Single substitutions in a nanobody against a PilZ domain-containing protein

The target was a PilZ domain-containing protein from Gammaproteobacteria: MSAPHTQFEDTCEITGIDNDVTVTGEILQFREHEFITAMIDRSARVSLRWNDRAHVYVGTFGGVEFESPGPKAITGPKRLGGAR

The starting nanobody, numbered sequentially rather than by an antibody scheme, was: QVQLQESGGGLVQAGGSLTLSCAVSGLDFSRLIMGWFRQAPGKEREFVAAITGLGRFTYYTDSVKGRFTISRDNAKNTVFLQMNSLKPEDTAVYYCAALDPLNGGSDPKSLGYDYWGQGTQVTVSS

Predicted structure:
């Protein structure tokens, strides 16, 4: 666990590298800067691993390479005059 | 329980067309990767085509690209293989298969599918 208060969206964009097609992945498991397991197209379970040099998660499914920047962090409610 | 039933096989002349169908029951069809495989006499079963649950991704073995089209109708729990420009080397028993993503296997082109039909014969004469 990297941050106790950081939350992330439960989906992420996943892009096929060869054809540049982007789909929404439903996240099954996520650890920031380590891995994503996601479901695409309701039936395809893809596993992506963080690539430190490329700063994206990468993996393959059906012989096709996919990448994702990962889920977006959820910004907490803004507080007037207060802490963040 | 789970049943996969192929239909549509038969004898056809080279250059002809056939449509195979596979009806699926006992599962949540739209959550399955569906595949077609074939086995010619004296050869190993080989991958032909696969389609993901909502039809967004399709895969084909090289020898059938441009000639075969996989599709699915989730309202009828049925997957199809449209085979055009058939050649004698397409002669084989064709099998329908289903891959459940929750069972850990994830390669749509492998023989690691969870459920299999009994097959339908396609014979292409010259």

All structures and binding changes were computed, and none was checked by experiment.

The first design carried D28H, in CDR1, and its predicted binding deteriorated relative to the start. Binder Asp28 had formed a salt bridge with target Arg42. The variant could not be placed reliably on the target, but a mostly neutral histidine would be expected to forfeit that charge pairing. The starting design remained the incumbent.

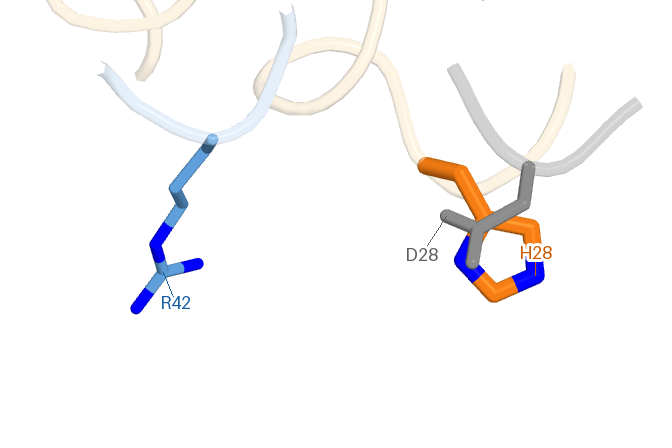
D28H beside target Arg42, with the old side chain gray, the new one orange and the target blue. The close-ups each come from a single predicted structure, whose polar contacts are dashed; the text follows the consensus of the predictions, so the two can differ.

Following T52V, in CDR2, modelled binding was reduced. Binder Thr52 had hydrogen-bonded to target Asp41. Valine, similar in size but without a hydroxyl, rested against target Asp41, Ser43 and Ala44. Nearby contacts shifted, with some gains, but these apparently did not repay the lost hydrogen bond.

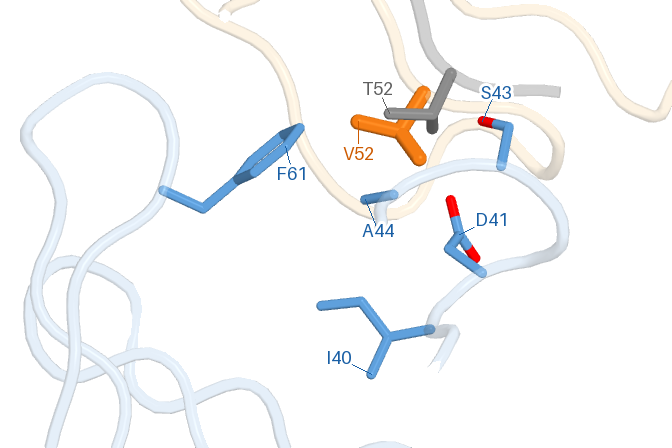
T52V with target Ile40, Asp41, Ser43, Ala44 and Phe61.

According to the prediction, L32P in CDR1 made the binder worse at holding the target. Binder Leu32 had only grazed target Ser43, and the variant gave no dependable model, so the contacts did not explain the result. Proline may have distorted the loop backbone.

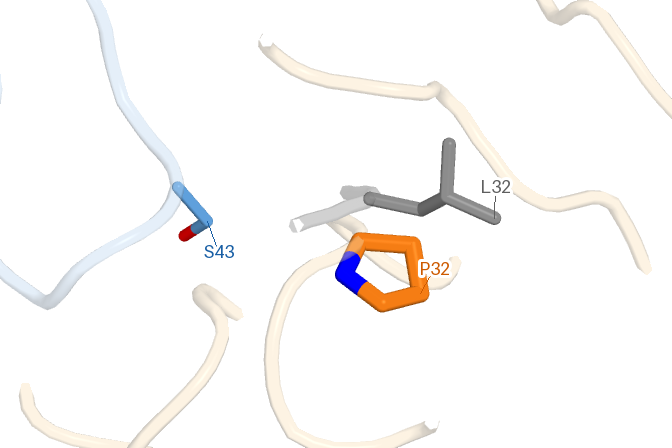
L32P beside target Ser43.

G55Q, applied to CDR2, yielded a much looser predicted binder. The backbone of binder Gly55 had hydrogen-bonded to target Asp41, and with glutamine the binding geometry was uncertain. Glycine permits backbone angles that other residues resist, and this loop may have needed them.

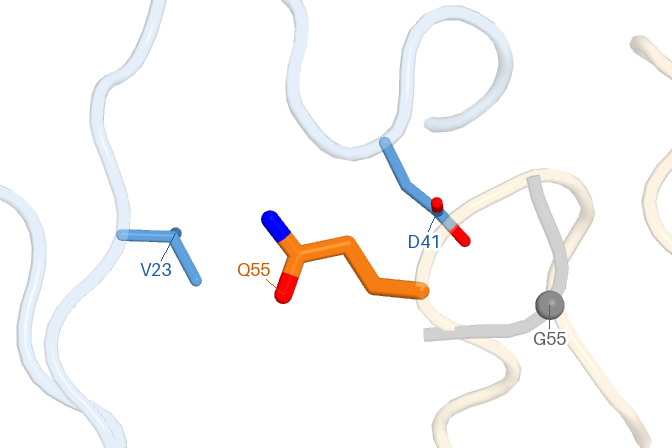
G55Q with target Val23 and Asp41.

In the computational screen, T52K was predicted to weaken binding greatly. Lysine might seem a natural partner for target Asp41, but no reliable complex emerged. Its long side chain probably could not fit where the compact binder Thr52 had made its hydrogen bond.

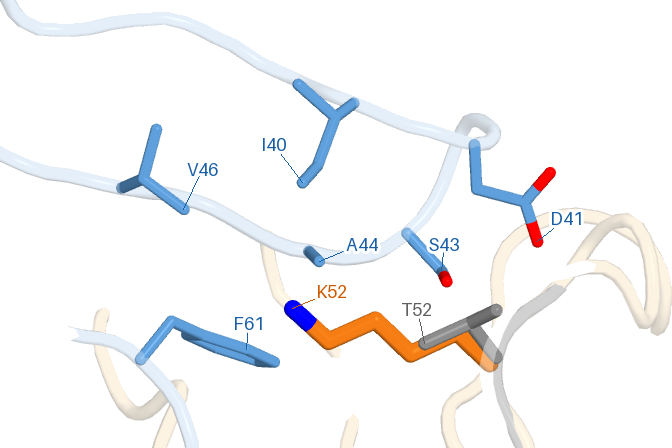
T52K laid onto the earlier design's pose, with target Ile40, Asp41, Ser43, Ala44, Val46 and Phe61.

Predicted binding after F57Y, in CDR2, deteriorated sharply. Binder Phe57 had lain against target Val23, Ile40, Asp41 and Phe66, a largely hydrophobic patch. The variant could not be positioned with confidence. The added hydroxyl may have crowded the patch or been buried without a partner.

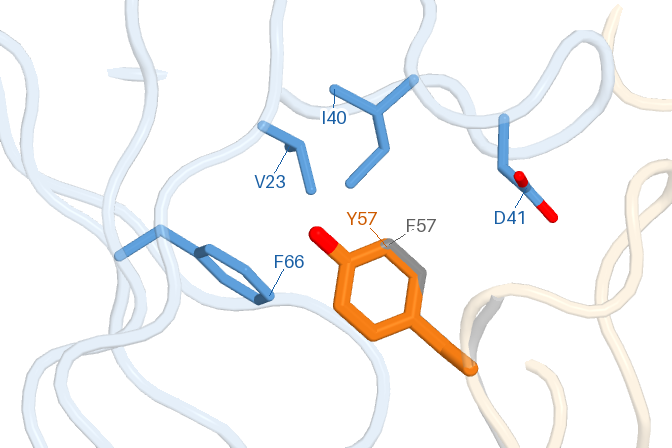
F57Y laid onto the earlier design's pose, with target Val23, Ile40, Asp41 and Phe66.

Following P101W, in CDR3, computed binding was enhanced. Binder Pro101 had touched target Met39 and Ser43, and the broad tryptophan ring kept both while reaching target Leu28 and Arg45. Elsewhere, binder Phe57 gained contact with target Val21, and binder Arg31 no longer sat near the like charge of target Arg42. Wider coverage and less repulsion could both have helped. This design became the incumbent.

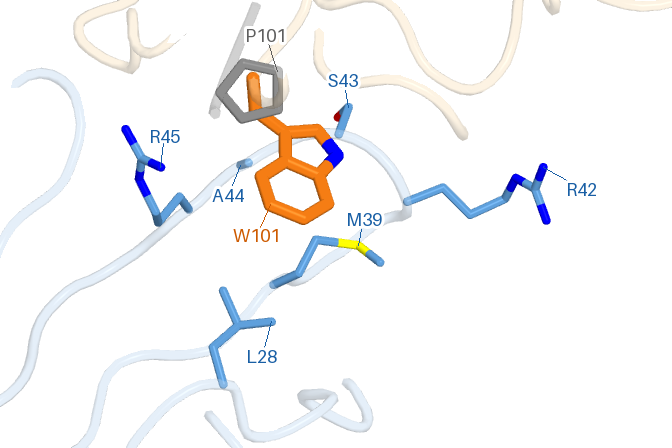
P101W with target Leu28, Met39, Arg42, Ser43, Ala44 and Arg45.

According to the prediction, R56H in CDR2 made the binder better at holding the target. Like the arginine, binder His56 bonded through its backbone to target Asn19 and Asp41 and leaned on target Val23 and Asp41. It added contact with target Val21 and a side-chain hydrogen bond to Asp41, suggesting that the compact polar ring fitted better. Binder Leu54 gained a backbone-to-backbone bond with target Asp41 and binder Tyr59 bonded to the backbone of target Phe61, while binder Gly53 lost a bond to Asp41. The new incumbent carried P101W and R56H.

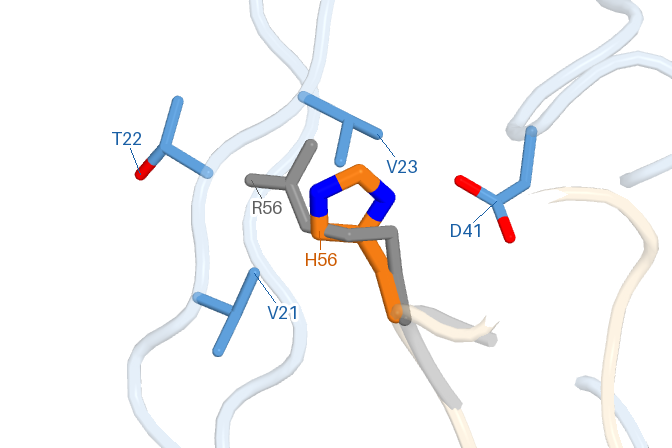
R56H with target Val21, Thr22, Val23 and Asp41.

D28W, applied to this incumbent, yielded a looser predicted binder. The salt bridge to target Arg42 disappeared, and tryptophan found no lasting contact in exchange. Binder Ser30 and Trp101 also lost their hydrogen bonds to that arginine, so the aspartate may have been holding it in position for them.

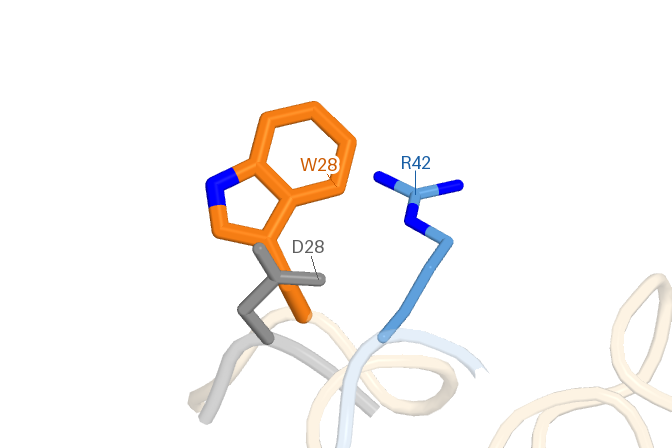
D28W beside target Arg42.

In the screen, G53S in CDR2 was predicted to weaken binding greatly. Serine kept the backbone bond that binder Gly53 had made to target Ser43, and added hydrogen bonds to Ser43 and the backbone of target Asp41. However, binder Asp28 lost its salt bridge with target Arg42, and binder Leu54 and Tyr59 lost bonds to the target backbone. Making room for even a small side chain seemed to disturb the wider interface.

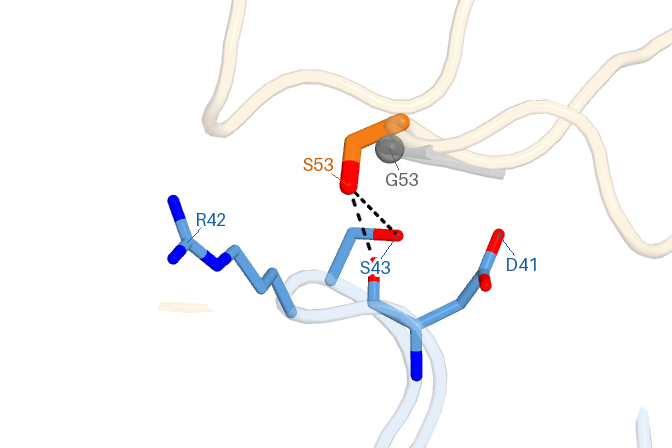
G53S with target Asp41, Arg42 and Ser43.

Modelled binding after G53T deteriorated severely. Binder Gly53 had lain close enough to bond to target Ser43, whereas the threonine variant gave no trustworthy arrangement. Together with serine, this suggested little room for a side chain here.

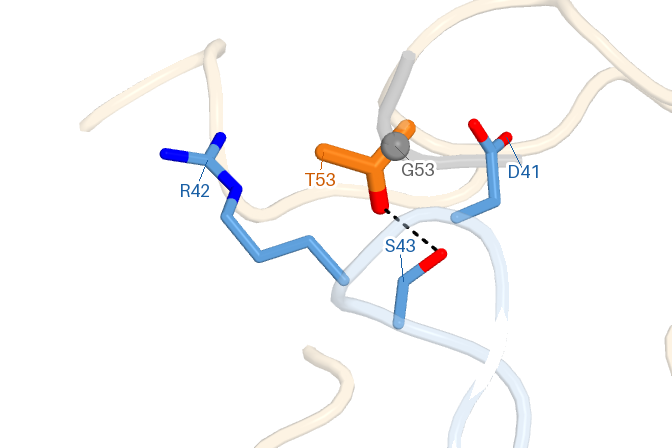
G53T with target Asp41, Arg42 and Ser43.

Following T52I, predicted binding was greatly reduced. Isoleucine touched target Ile40, Asp41 and Ala44 but could not replace the threonine's hydrogen bond to Asp41. Binder Leu54 and Tyr59 lost bonds to the target backbone, and binder Phe57 lost contact with target Asp41. As with valine, the missing hydroxyl was a likely cause, perhaps compounded by bulk.

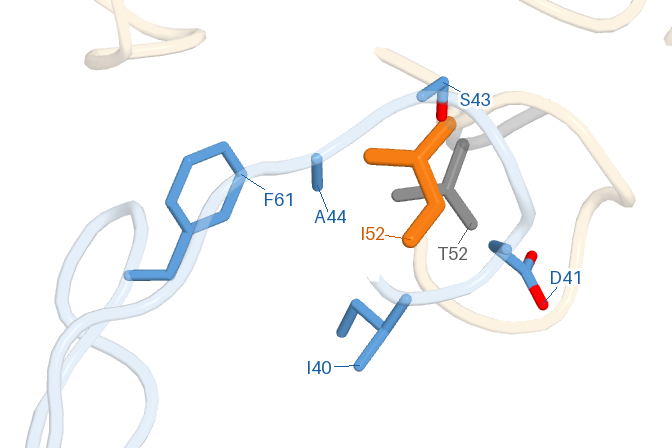
T52I with target Ile40, Asp41, Ser43, Ala44 and Phe61.

According to the prediction, G55D made the binder far worse at holding the target. No convincing complex was obtained. An acid could be repelled by target Asp41, the partner of binder Gly55, but neutral glutamine had also fared badly, so loss of glycine was the simpler explanation.

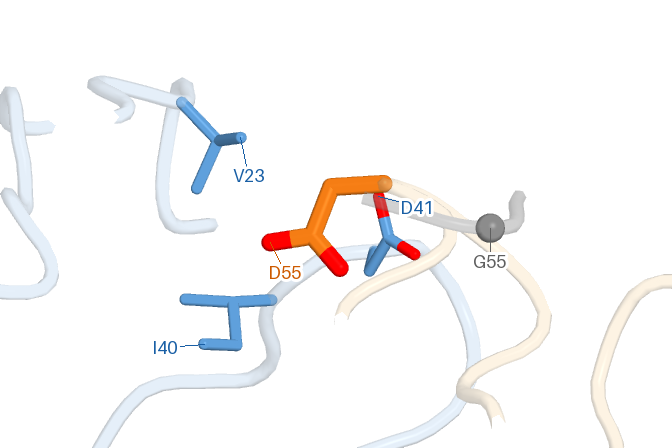
G55D laid onto the earlier design's pose, with target Val23, Ile40 and Asp41.

Y59F, applied to CDR2, yielded a tighter predicted binder. The ring stayed against target Phe61, Gly62 and Val64, while the hydrogen bond to the Phe61 backbone went with the hydroxyl. Target Asp41 also lost its backbone-to-backbone bond with binder Leu54 and its contact with binder Phe57. These losses did not explain the gain, though a plain ring may be cheaper to bury on this nonpolar surface. Y59F joined P101W and R56H in the incumbent.

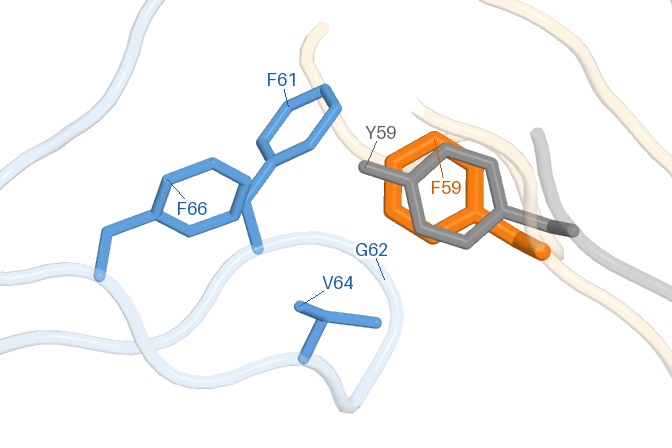
Y59F with target Phe61, Gly62, Val64 and Phe66.

In the screen, W101V was predicted to leave binding about unchanged. Valine kept contact with target Met39, Ser43 and Arg45 but gave up target Leu28 and the hydrogen bond to the backbone of target Arg42, which therefore seemed dispensable. The earlier gain may have come from reaching Arg45 or from removing proline. The incumbent kept Trp101.

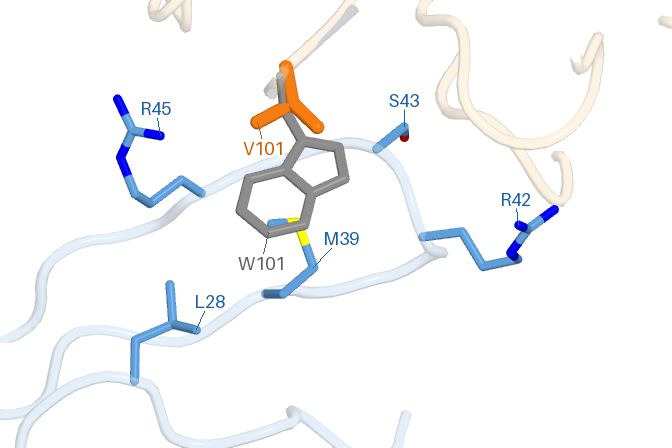
W101V with target Leu28, Met39, Arg42, Ser43 and Arg45.

Computed binding after G55L deteriorated sharply. The backbone bond from binder Gly55 to target Asp41 gave way to a model too uncertain to interpret. Polar, acidic and hydrophobic replacements had now all done badly, consistent with a need for glycine's small size or flexibility.

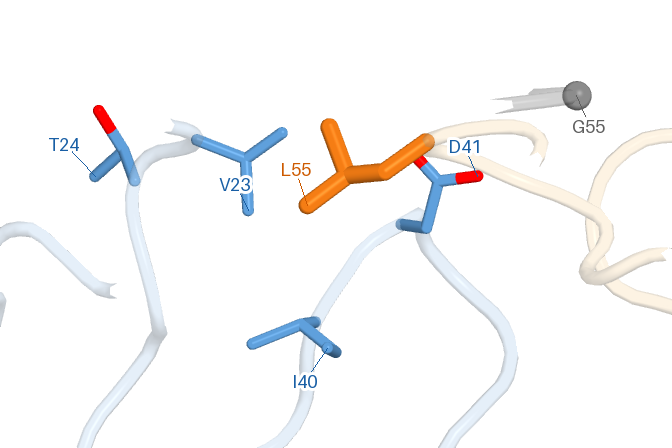
G55L laid onto the earlier design's pose, with target Val23, Thr24, Ile40 and Asp41.

Following F57V, predicted binding was greatly reduced. Binder Phe57 had spanned target Asn19, Val21, Val23, Ile40 and Phe66, of which valine reached only Phe66. Binder His56 lost its hold on target Asn19 and Val21, and binder Trp101 slipped off target Arg45. Hydrophobicity without the ring's reach appeared insufficient.

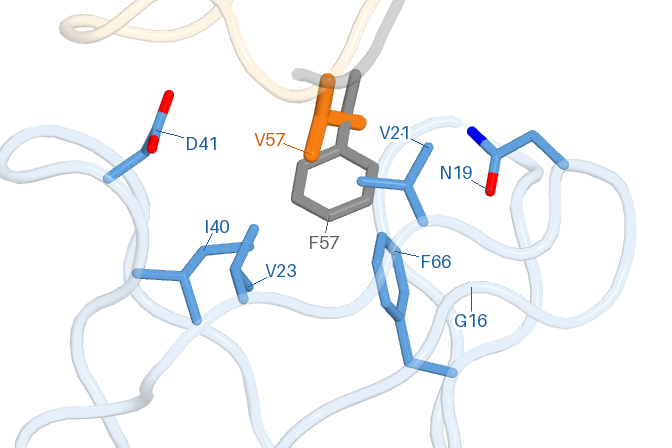
F57V with target Gly16, Asn19, Val21, Val23, Ile40, Asp41 and Phe66.

According to the prediction, L32V made the binder neither clearly better nor worse at holding the target. Valine, like leucine, only brushed target Ser43. This fitted the idea that proline had harmed the loop's shape rather than a contact. The incumbent kept Leu32.

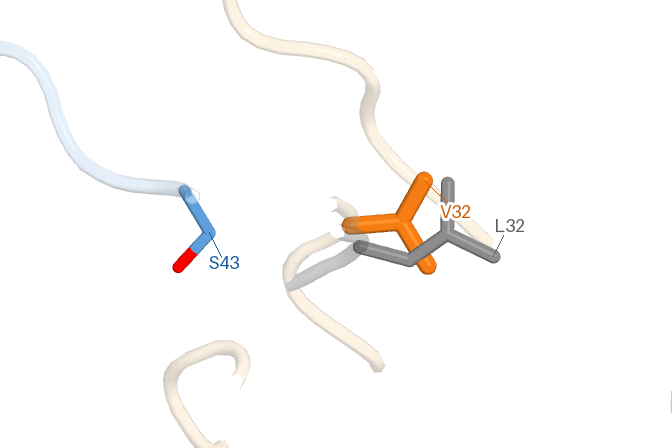
L32V beside target Ser43.

I33L, applied to CDR1, yielded a binder predicted to be roughly equivalent to the incumbent. Leucine kept the isoleucine's contact with target Phe61 but not those with target Ser43 and Ala44. Binder Gly53 gained a backbone-to-backbone bond with target Asp41, which may have compensated. The substitution was not carried forward.

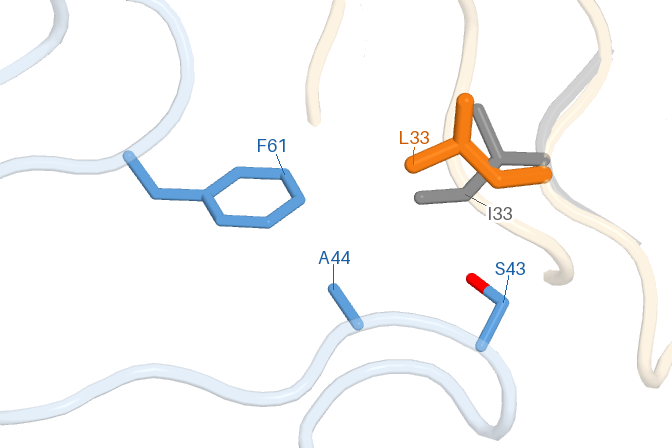
I33L with target Ser43, Ala44 and Phe61.

The best design combined R56H, Y59F and P101W and was predicted to bind far better than the start, with a confidently modelled interface: QVQLQESGGGLVQAGGSLTLSCAVSGLDFSRLIMGWFRQAPGKEREFVAAITGLGHFTFYTDSVKGRFTISRDNAKNTVFLQMNSLKPEDTAVYYCAALDWLNGGSDPKSLGYDYWGQGTQVTVSS

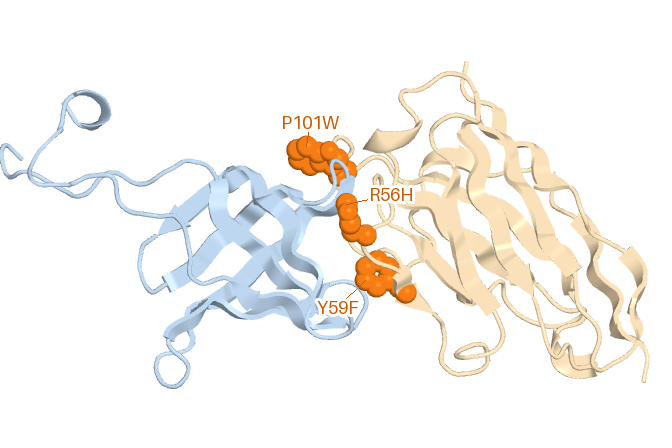
The final complex, with the target pale blue, the binder pale orange and the side chains that differ from the start as orange spheres.

Overall, the predictions favored a CDR2 fitted closely around target Asp41, with a small hydroxyl-bearing residue at binder position 52, glycines at 53 and 55, and histidine over arginine at 56. They favored phenylalanine at binder position 57, against target Val21, Val23, Ile40 and Phe66, and at 59, against target Phe61, Gly62 and Val64. In the other loops they favored an acid at binder position 28 to pair with target Arg42, and a hydrophobic residue at 101 reaching target Met39, Ser43 and Arg45, where valine served about as well as tryptophan. Binder positions 32 and 33 tolerated conservative aliphatic swaps.

The binder changes that the predictions disfavored were side chains at 53 or 55, nonpolar or long residues at 52, tyrosine at 57 or 59, a small residue at 57, proline at 32 or 101, and loss of the negative charge at 28.